# Recognition of a YCII-related domain by a nanobody

The nanobody covered a surface of a bacterial YCII-related domain-containing protein made mostly of helices and adjoining loops. This surface offered aromatic rings, acidic side chains and exposed backbone.

Target sequence: MFIVSVTYTADLSQIDAHLPAHIEFLKKHFDAGNFLLSGRKQPRTGGIIIAAMHNEQELWSILRQDPFHLHGVAEYALTRFLPTMSREDVAFLKEV

Starting nanobody: EVQLVESGGGVVQPGRSLRLSCAASGFKFRLFDMHWVRQAPGKGLEWIGNIDPLGKTNYNPSLKSLVTISRDDSTNTLYLQMNSLRAEDTAIYYCARGSFGSPPTISGLVYWGKGTLVTVSS

Structure prediction before any mutation:
Amino acid sequence: MFIVSVTYTADLSQIDAHLPAHIEFLKKHFDAGNFLLSGRKQPRTGGIIIAAMHNEQELWSILRQDPFHLHGVAEYALTRFLPTMSREDVAFLKEV
Amino acid sequence: EVQLVESGGGVVQPGRSLRLSCAASGFKFRLFDMHWVRQAPGKGLEWIGNIDPLGKTNYNPSLKSLVTISRDDSTNTLYLQMNSLRAEDTAIYYCARGSFGSPPTISGLVYWGKGTLVTVSS
């Protein structure tokens, strides 16, 4: 599983211009099961994506499709971890 | 692209058993609830049951004694076992993809297979 830290490198007006396309990108990958969760950082300096995969190259092949990447308005930092503990109702996420 | 392909349909005699398969691709199958639905000739859609990512099943109470749903996450395959088939079990059988915690109903099911025909005839 990956934590993806998205950091904006442009003004929020430029981010907002690409936000509708970025949301459609997120929806596609939620629908495929590639992403489990996303949210906005507080303060609004970027976002977080929780990605359901082991392979960093697979994740980058997806992140290159992000409109924020395509327009050069964000940077990405990846943290990989192996989920070993969870609530019972999400225990299917273990080892993802 | 989400793809669901049912197989195992055909003509069977009353009282026999039949196992249907659904091959899934284009999504991380192990993370999704999966459903079986059928449509008898001239009838509406009837929800059969579902299975969650943990293997927990829910069934239509009217069918519970006749059907078993299982999944194999290693082969991305959903199964429907049907026993003691009757003429009224003649239908097109569909698999459908749910979301996490999908309700025990056909409402909100967006991705469907093309179906497989089961004909129960002597």
């Amino acid at each position: 599983m990956f934590i993806v830290s998205v950091t904006y490198t442009a003004d929020l007006s430029q981010i907002d211009a690409h936000l509708p396309a970025h949301i459609e990108f997120l929806k596609k990958h939620f629908d495929a099961g590639n992403f489990l969760l996303s949210g906005r950082k507080q303060p609004r300096t970027g976002g977080i994506i929780i990605a359901a995969m082991h392979n960093e190259q697979e994740l980058w092949s997806i992140l290159r499709q992000d409109p924020f990447h395509l327009h050069g308005v964000a940077e990405y930092a990846l943290t990989r971890f192996l989920p070993t503990m969870s609530r019972e109702d999400v225990a299917f996420l273990k080892e993802v | 692209e989400v793809q669901l392909v049912e197989s195992g349909g055909g003509v069977v005699q009353p009282g026999r058993s039949l196992r249907l398969s659904c091959a899934a691709s284009g999504f991380k199958f192990r993370l999704f609830d999966m459903h079986w639905v059928r449509q008898a000739p001239g009838k509406g859609l009837e929800w059969i049951g579902n299975i969650d990512p943990l293997g927990k099943t829910n069934y239509n109470p009217s069918l519970k004694s006749l059907v078993t749903i299982s999944r194999d996450d290693s082969t991305n395959t959903l199964y429907l076992q049907m026993n003691s088939l009757r003429a009224e079990d003649t239908a097109i059988y569909y698999c459908a993809r749910g979301s996490f915690g999908s309700p025990p109903t056909i409402s909100g099911l967006v991705y469907w297979g093309k179906g497989t025909l089961v004909t129960v005839s002597s």

Numbering is sequential along each chain and follows no antibody scheme. On the target, Asp31 to Asn34 met the binder loops CDR1 and CDR3, while Phe92 touched all three CDRs. All structures and binding outcomes here were computed predictions, and none was measured.

## 1. p.Pro104Ser

The replacement p.Pro104Ser yielded a binder predicted to grip the target more firmly than the starting template. Neither residue at this CDR3 position made steady contact, but nearby binder Phe100 moved from target Phe92 to Phe30 and gained a backbone hydrogen bond to target Asp31. Removing proline may have let the loop settle differently. This variant became the template.

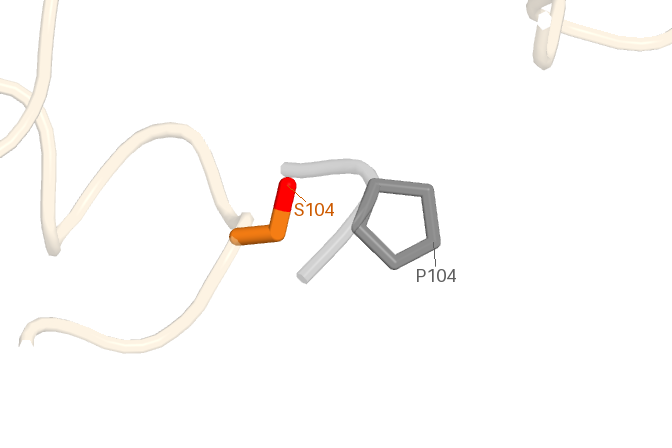
The site of p.Pro104Ser, with the old binder laid onto the new pose, the old side chain gray and the new orange; target residues, blue in close-ups, are too distant to appear. Throughout, dashed lines are the polar contacts of just the one model drawn; some don't hold up in repeat predictions, and the text doesn't count them.

## 2. p.Lys28Asn and p.Leu31Val

The variant with p.Lys28Asn and p.Leu31Val behaved as a compromised binder in the prediction. In CDR1, Asn28 gained hydrogen bonds to the backbone of target Gly33 and Ala52, but lacked lysine's salt bridge to Glu58 and hydrogen bond to Asn34. Val31, like leucine, lay against target Phe92. Losing the charge may have mattered, although neither replacement was tested alone.

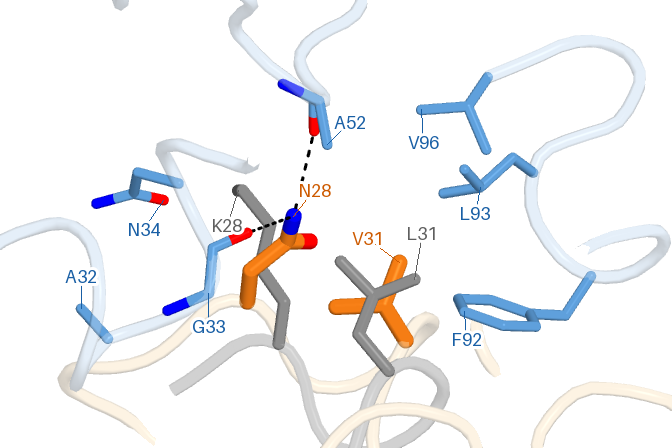
The replacements p.Lys28Asn and p.Leu31Val near target Ala32, Gly33, Asn34, Ala52 and Phe92.

## 3. p.Tyr111Lys

In the p.Tyr111Lys variant, predicted recognition was poorer than in the template. This CDR3 position exchanged a hydrogen bond to target Asp31 for a salt bridge, while binder Phe100 lost its contacts with target Phe30 and Asp31. The new charge pair apparently could not compensate.

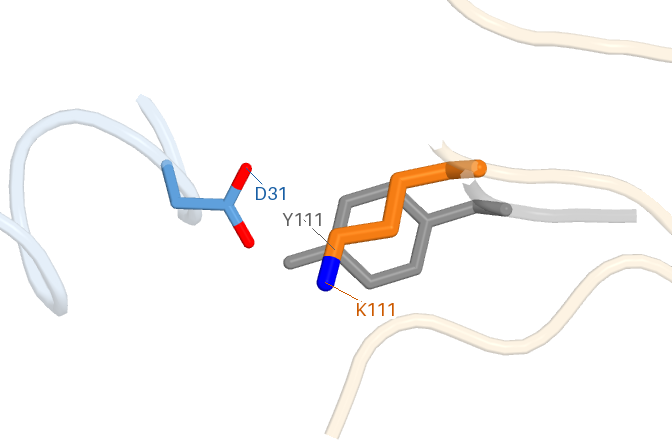
The replacement p.Tyr111Lys beside target Asp31.

## 4. p.Leu54Asn

On evaluation, p.Leu54Asn was predicted to bind more strongly than the template. The CDR2 leucine had rested against target Asp89, Ala91 and Phe92. Asparagine kept the Phe92 contact and hydrogen-bonded to the backbone of Glu88, Asp89 and Phe92, suggesting that an amide suited this exposed main chain better than a hydrocarbon. Asn54 joined Ser104 in the template.

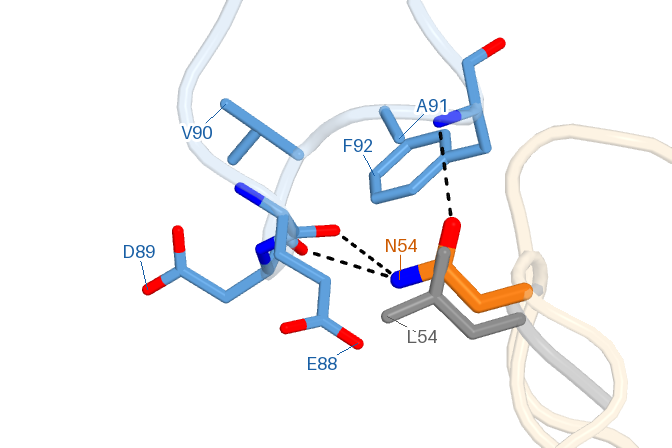
The replacement p.Leu54Asn beside target Glu88 to Phe92.

## 5. p.Phe27Ile

The replacement p.Phe27Ile yielded a binder expected to grip far less firmly than the template. The CDR1 ring had lain against target Ala32, which isoleucine only grazed, and neighbouring binder Lys28 lost its hydrogen bond to target Asn34. The ring may have helped position the loop.

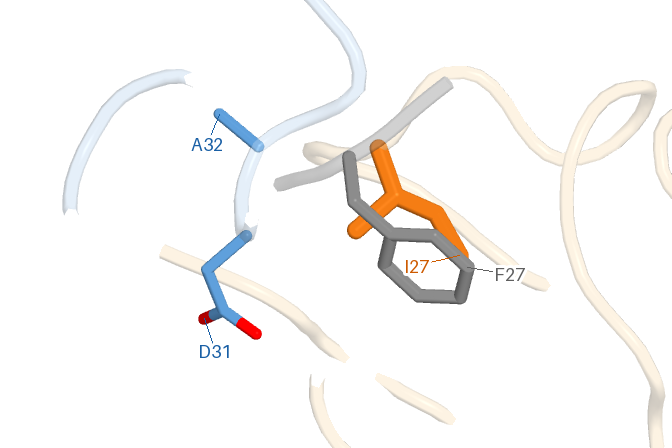
The replacement p.Phe27Ile beside target Asp31 and Ala32.

## 6. p.Ser99Gly and p.Thr105Gly

The variant with p.Ser99Gly and p.Thr105Gly behaved as a weaker binder in the model. In CDR3, Ser99 had only brushed target Asp31, and Thr105 had no steady contact. Nevertheless, binder Phe100 left target Phe30 and Asp31 for Phe92, and binder Leu31 lost target Gly33. The paired glycines may have loosened the loop.

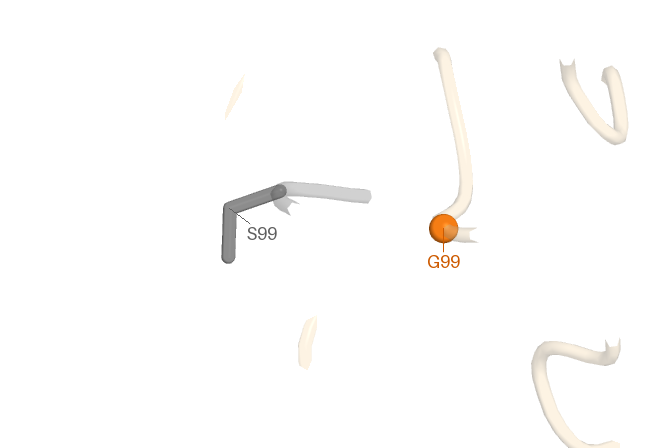
The site of p.Ser99Gly, with the old binder laid onto the new pose and no target residue near enough to draw.

## 7. p.Gly98Arg and p.Ser99Gly

With p.Gly98Arg and p.Ser99Gly, predicted recognition improved over the template. Arg98 made no lasting contact and Gly99 only skimmed target Asp31, but binder Phe100 gained packing against target Lys27 and Asp31. The benefit probably came through the shape of CDR3 and could not be assigned to either replacement alone. Both entered the template.

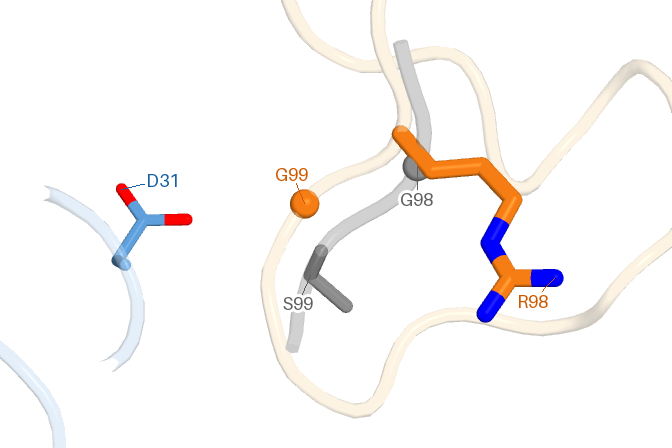
The replacements p.Gly98Arg and p.Ser99Gly near target Asp31.

## 8. p.Phe32Tyr and p.Tyr111His

Evaluated together, p.Phe32Tyr and p.Tyr111His gave far weaker predicted binding than the template. In CDR1, Tyr32 hydrogen-bonded to the backbone of target Phe30, Asp31 and Gly33, but gave up packing against Asp31 and Ala32. His111 kept a hydrogen bond to target Asp31 without tyrosine's packing, and binder Lys28 lost its bond to target Asn34. This variant alone could not apportion the loss.

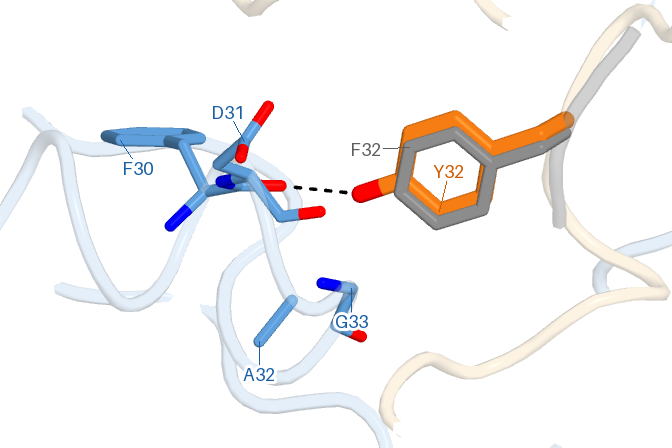
The replacement p.Phe32Tyr beside target Phe30 to Gly33.

## 9. p.Asn54Val

The replacement p.Asn54Val yielded a binder predicted to hold the target less firmly than the template did. Valine still met target Phe92, but its side chain could not hydrogen-bond to the backbone of Asp89 or Phe92. As with leucine, nonpolar contact seemed a poor substitute.

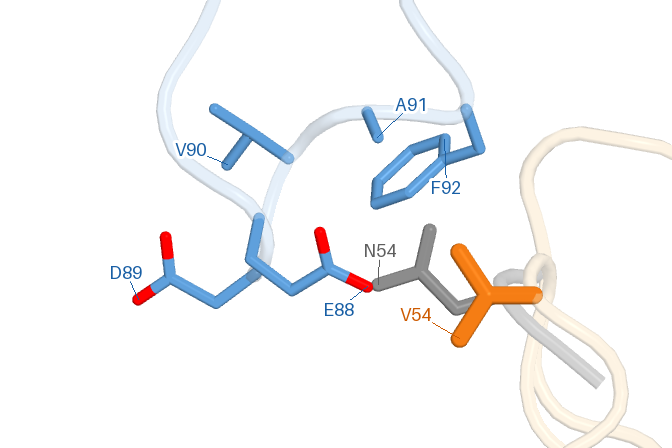
The replacement p.Asn54Val beside target Glu88 to Phe92.

## 10. p.Phe32Tyr

Variant p.Phe32Tyr behaved as a severely compromised binder in the prediction. Tyrosine again traded packing against target Asp31 and Ala32 for backbone hydrogen bonds, and binder Lys28 again lost its bond to target Asn34. A large loss therefore did not require His111. Accommodating the hydroxyl probably displaced a closely fitted ring.

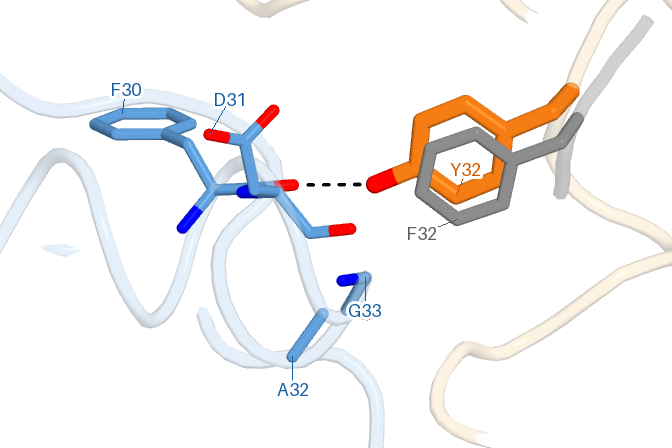
The replacement p.Phe32Tyr with target Phe30, Asp31, Ala32 and Gly33.

## 11. p.Arg97Glu

In the p.Arg97Glu variant, modelled recognition was poorer than in the template. The CDR3 arginine had held target Asp31 through a salt bridge, packing and a hydrogen bond to its backbone. Glutamate scarcely reached it, consistent with a shorter chain and repulsion between like charges. Binder Phe100 also lost packing against target Asp31, as did binder Leu31 against target Gly33.

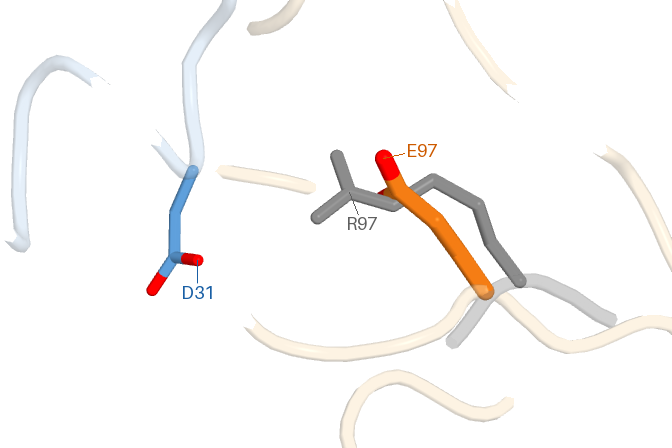
The replacement p.Arg97Glu beside target Asp31.

## 12. p.Asn54His and p.Phe100Ile

Evaluated as a pair, p.Asn54His and p.Phe100Ile gave much weaker computed binding than the template. His54 lay against target Ala91 and Phe92 without asparagine's hydrogen bonds. Ile100 still touched target Phe30 and Asp31, but lost Lys27 and the backbone hydrogen bond to Asp31. Either replacement, or both, could have been responsible.

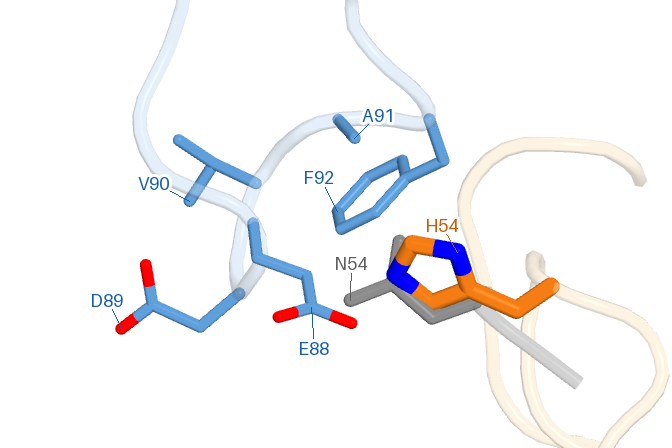
The replacement p.Asn54His beside target Glu88 to Phe92.

## 13. p.Phe27Asp

The replacement p.Phe27Asp yielded a binder expected to grip less firmly than the template. Aspartate made no steady contact, and binder Lys28 lost its bonds to target Ala32, Asn34 and Glu58. Binder Lys28 and Arg30 gained hydrogen bonds to the backbone of target Ala52 and Lys94, respectively, which may explain why the loss was milder than with isoleucine.

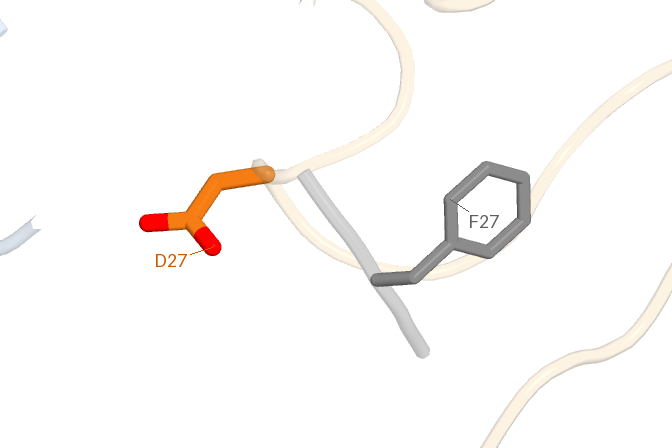
The site of p.Phe27Asp, with the old binder laid onto the new pose and no target residue near enough to draw.

## 14. p.Phe27Leu and p.Asn54Phe

The variant with p.Phe27Leu and p.Asn54Phe behaved as a greatly compromised binder in the model. Leu27 preserved contact with target Ala32, while Phe54 spread across target Asp89 to Phe92 without hydrogen-bonding. Binder Phe100 lost packing against target Asp31. The result fitted a preference for the amide at position 54, although Leu27 may also have contributed.

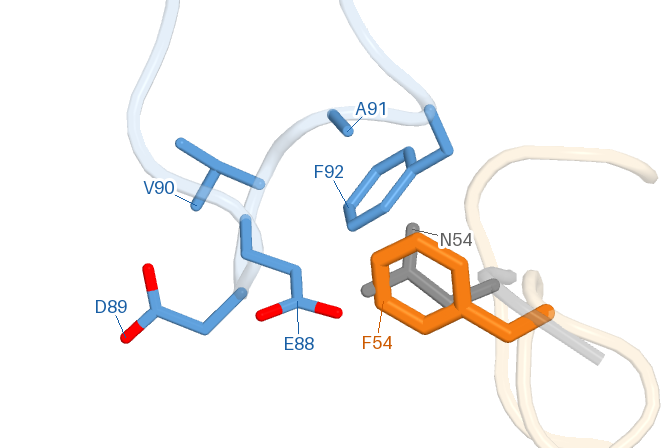
The replacement p.Asn54Phe beside target Glu88 to Phe92.

## 15. p.Arg30Lys

In the p.Arg30Lys variant, predicted recognition was about equal to that of the template. The CDR1 arginine's hydrogen bond to the backbone of target Phe92 gave way to glancing contacts with Phe92 and Val96, so that bond seemed dispensable. The template kept arginine.

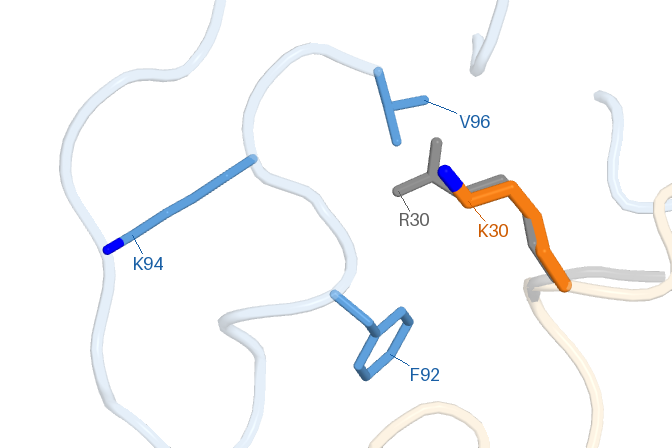
The replacement p.Arg30Lys near target Phe92, Lys94 and Val96.

## 16. p.Pro53Phe

On evaluation, p.Pro53Phe was predicted to bind far more weakly than the template. Both residues at this CDR2 position met target Phe92, and binder Leu31 gained contact with target Val96. However, binder Lys28, Arg30 and Asn54 lost hydrogen bonds to target Asn34, Phe92 and Asp89, respectively. Added bulk, or the loss of proline's rigidity, may have shifted the binder.

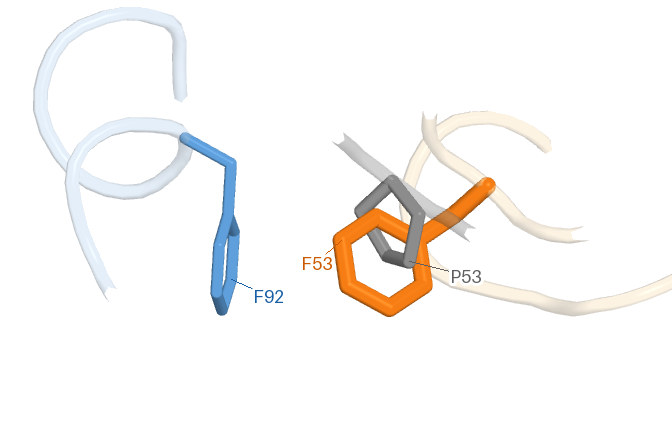
The replacement p.Pro53Phe beside target Phe92.

## What the predictions favored

The best design was variant 7, which carried p.Leu54Asn, p.Gly98Arg, p.Ser99Gly and p.Pro104Ser. It was predicted to bind far better than the start, with a confidently modelled interface.

Final nanobody: EVQLVESGGGVVQPGRSLRLSCAASGFKFRLFDMHWVRQAPGKGLEWIGNIDPNGKTNYNPSLKSLVTISRDDSTNTLYLQMNSLRAEDTAIYYCARRGFGSPSTISGLVYWGKGTLVTVSS

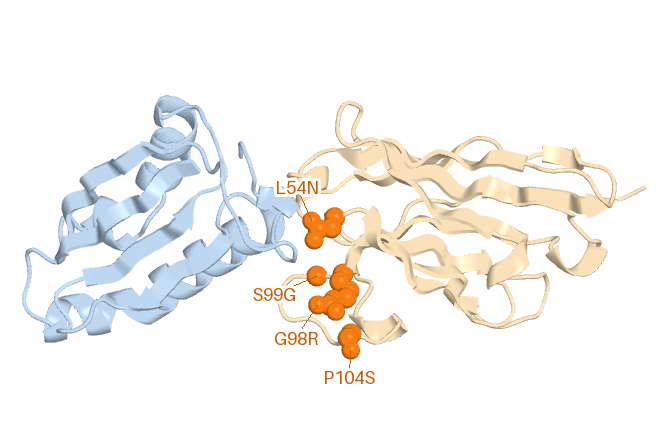
The whole final complex, with the target pale blue, the binder pale orange and side chains that differ from the start as orange spheres.

Around target Asp31, the predictions favored a positive Arg97 and aromatic Phe100 and Tyr111 in the binder. Ser104 and the Arg98–Gly99 pair seemed to help indirectly, by placing Phe100 against target Lys27, Phe30 and Asp31. In CDR1, they favored phenylalanines at positions 27 and 32 against target Ala32, with Lys28 reaching target Asn34 and Glu58. Beside target Phe92, they favored a compact Pro53 and an Asn54 able to hydrogen-bond to the backbone, while binder position 30 accepted arginine or lysine.

The predictions disfavored a nonpolar side chain at binder position 54, a bulky ring at 53, an added hydroxyl at 32, an acid at 97, lysine at 111 and removal of the ring at 27. New hydrogen bonds or salt bridges did not improve predicted binding where the existing fit around target Asp31 and Ala32 was disturbed.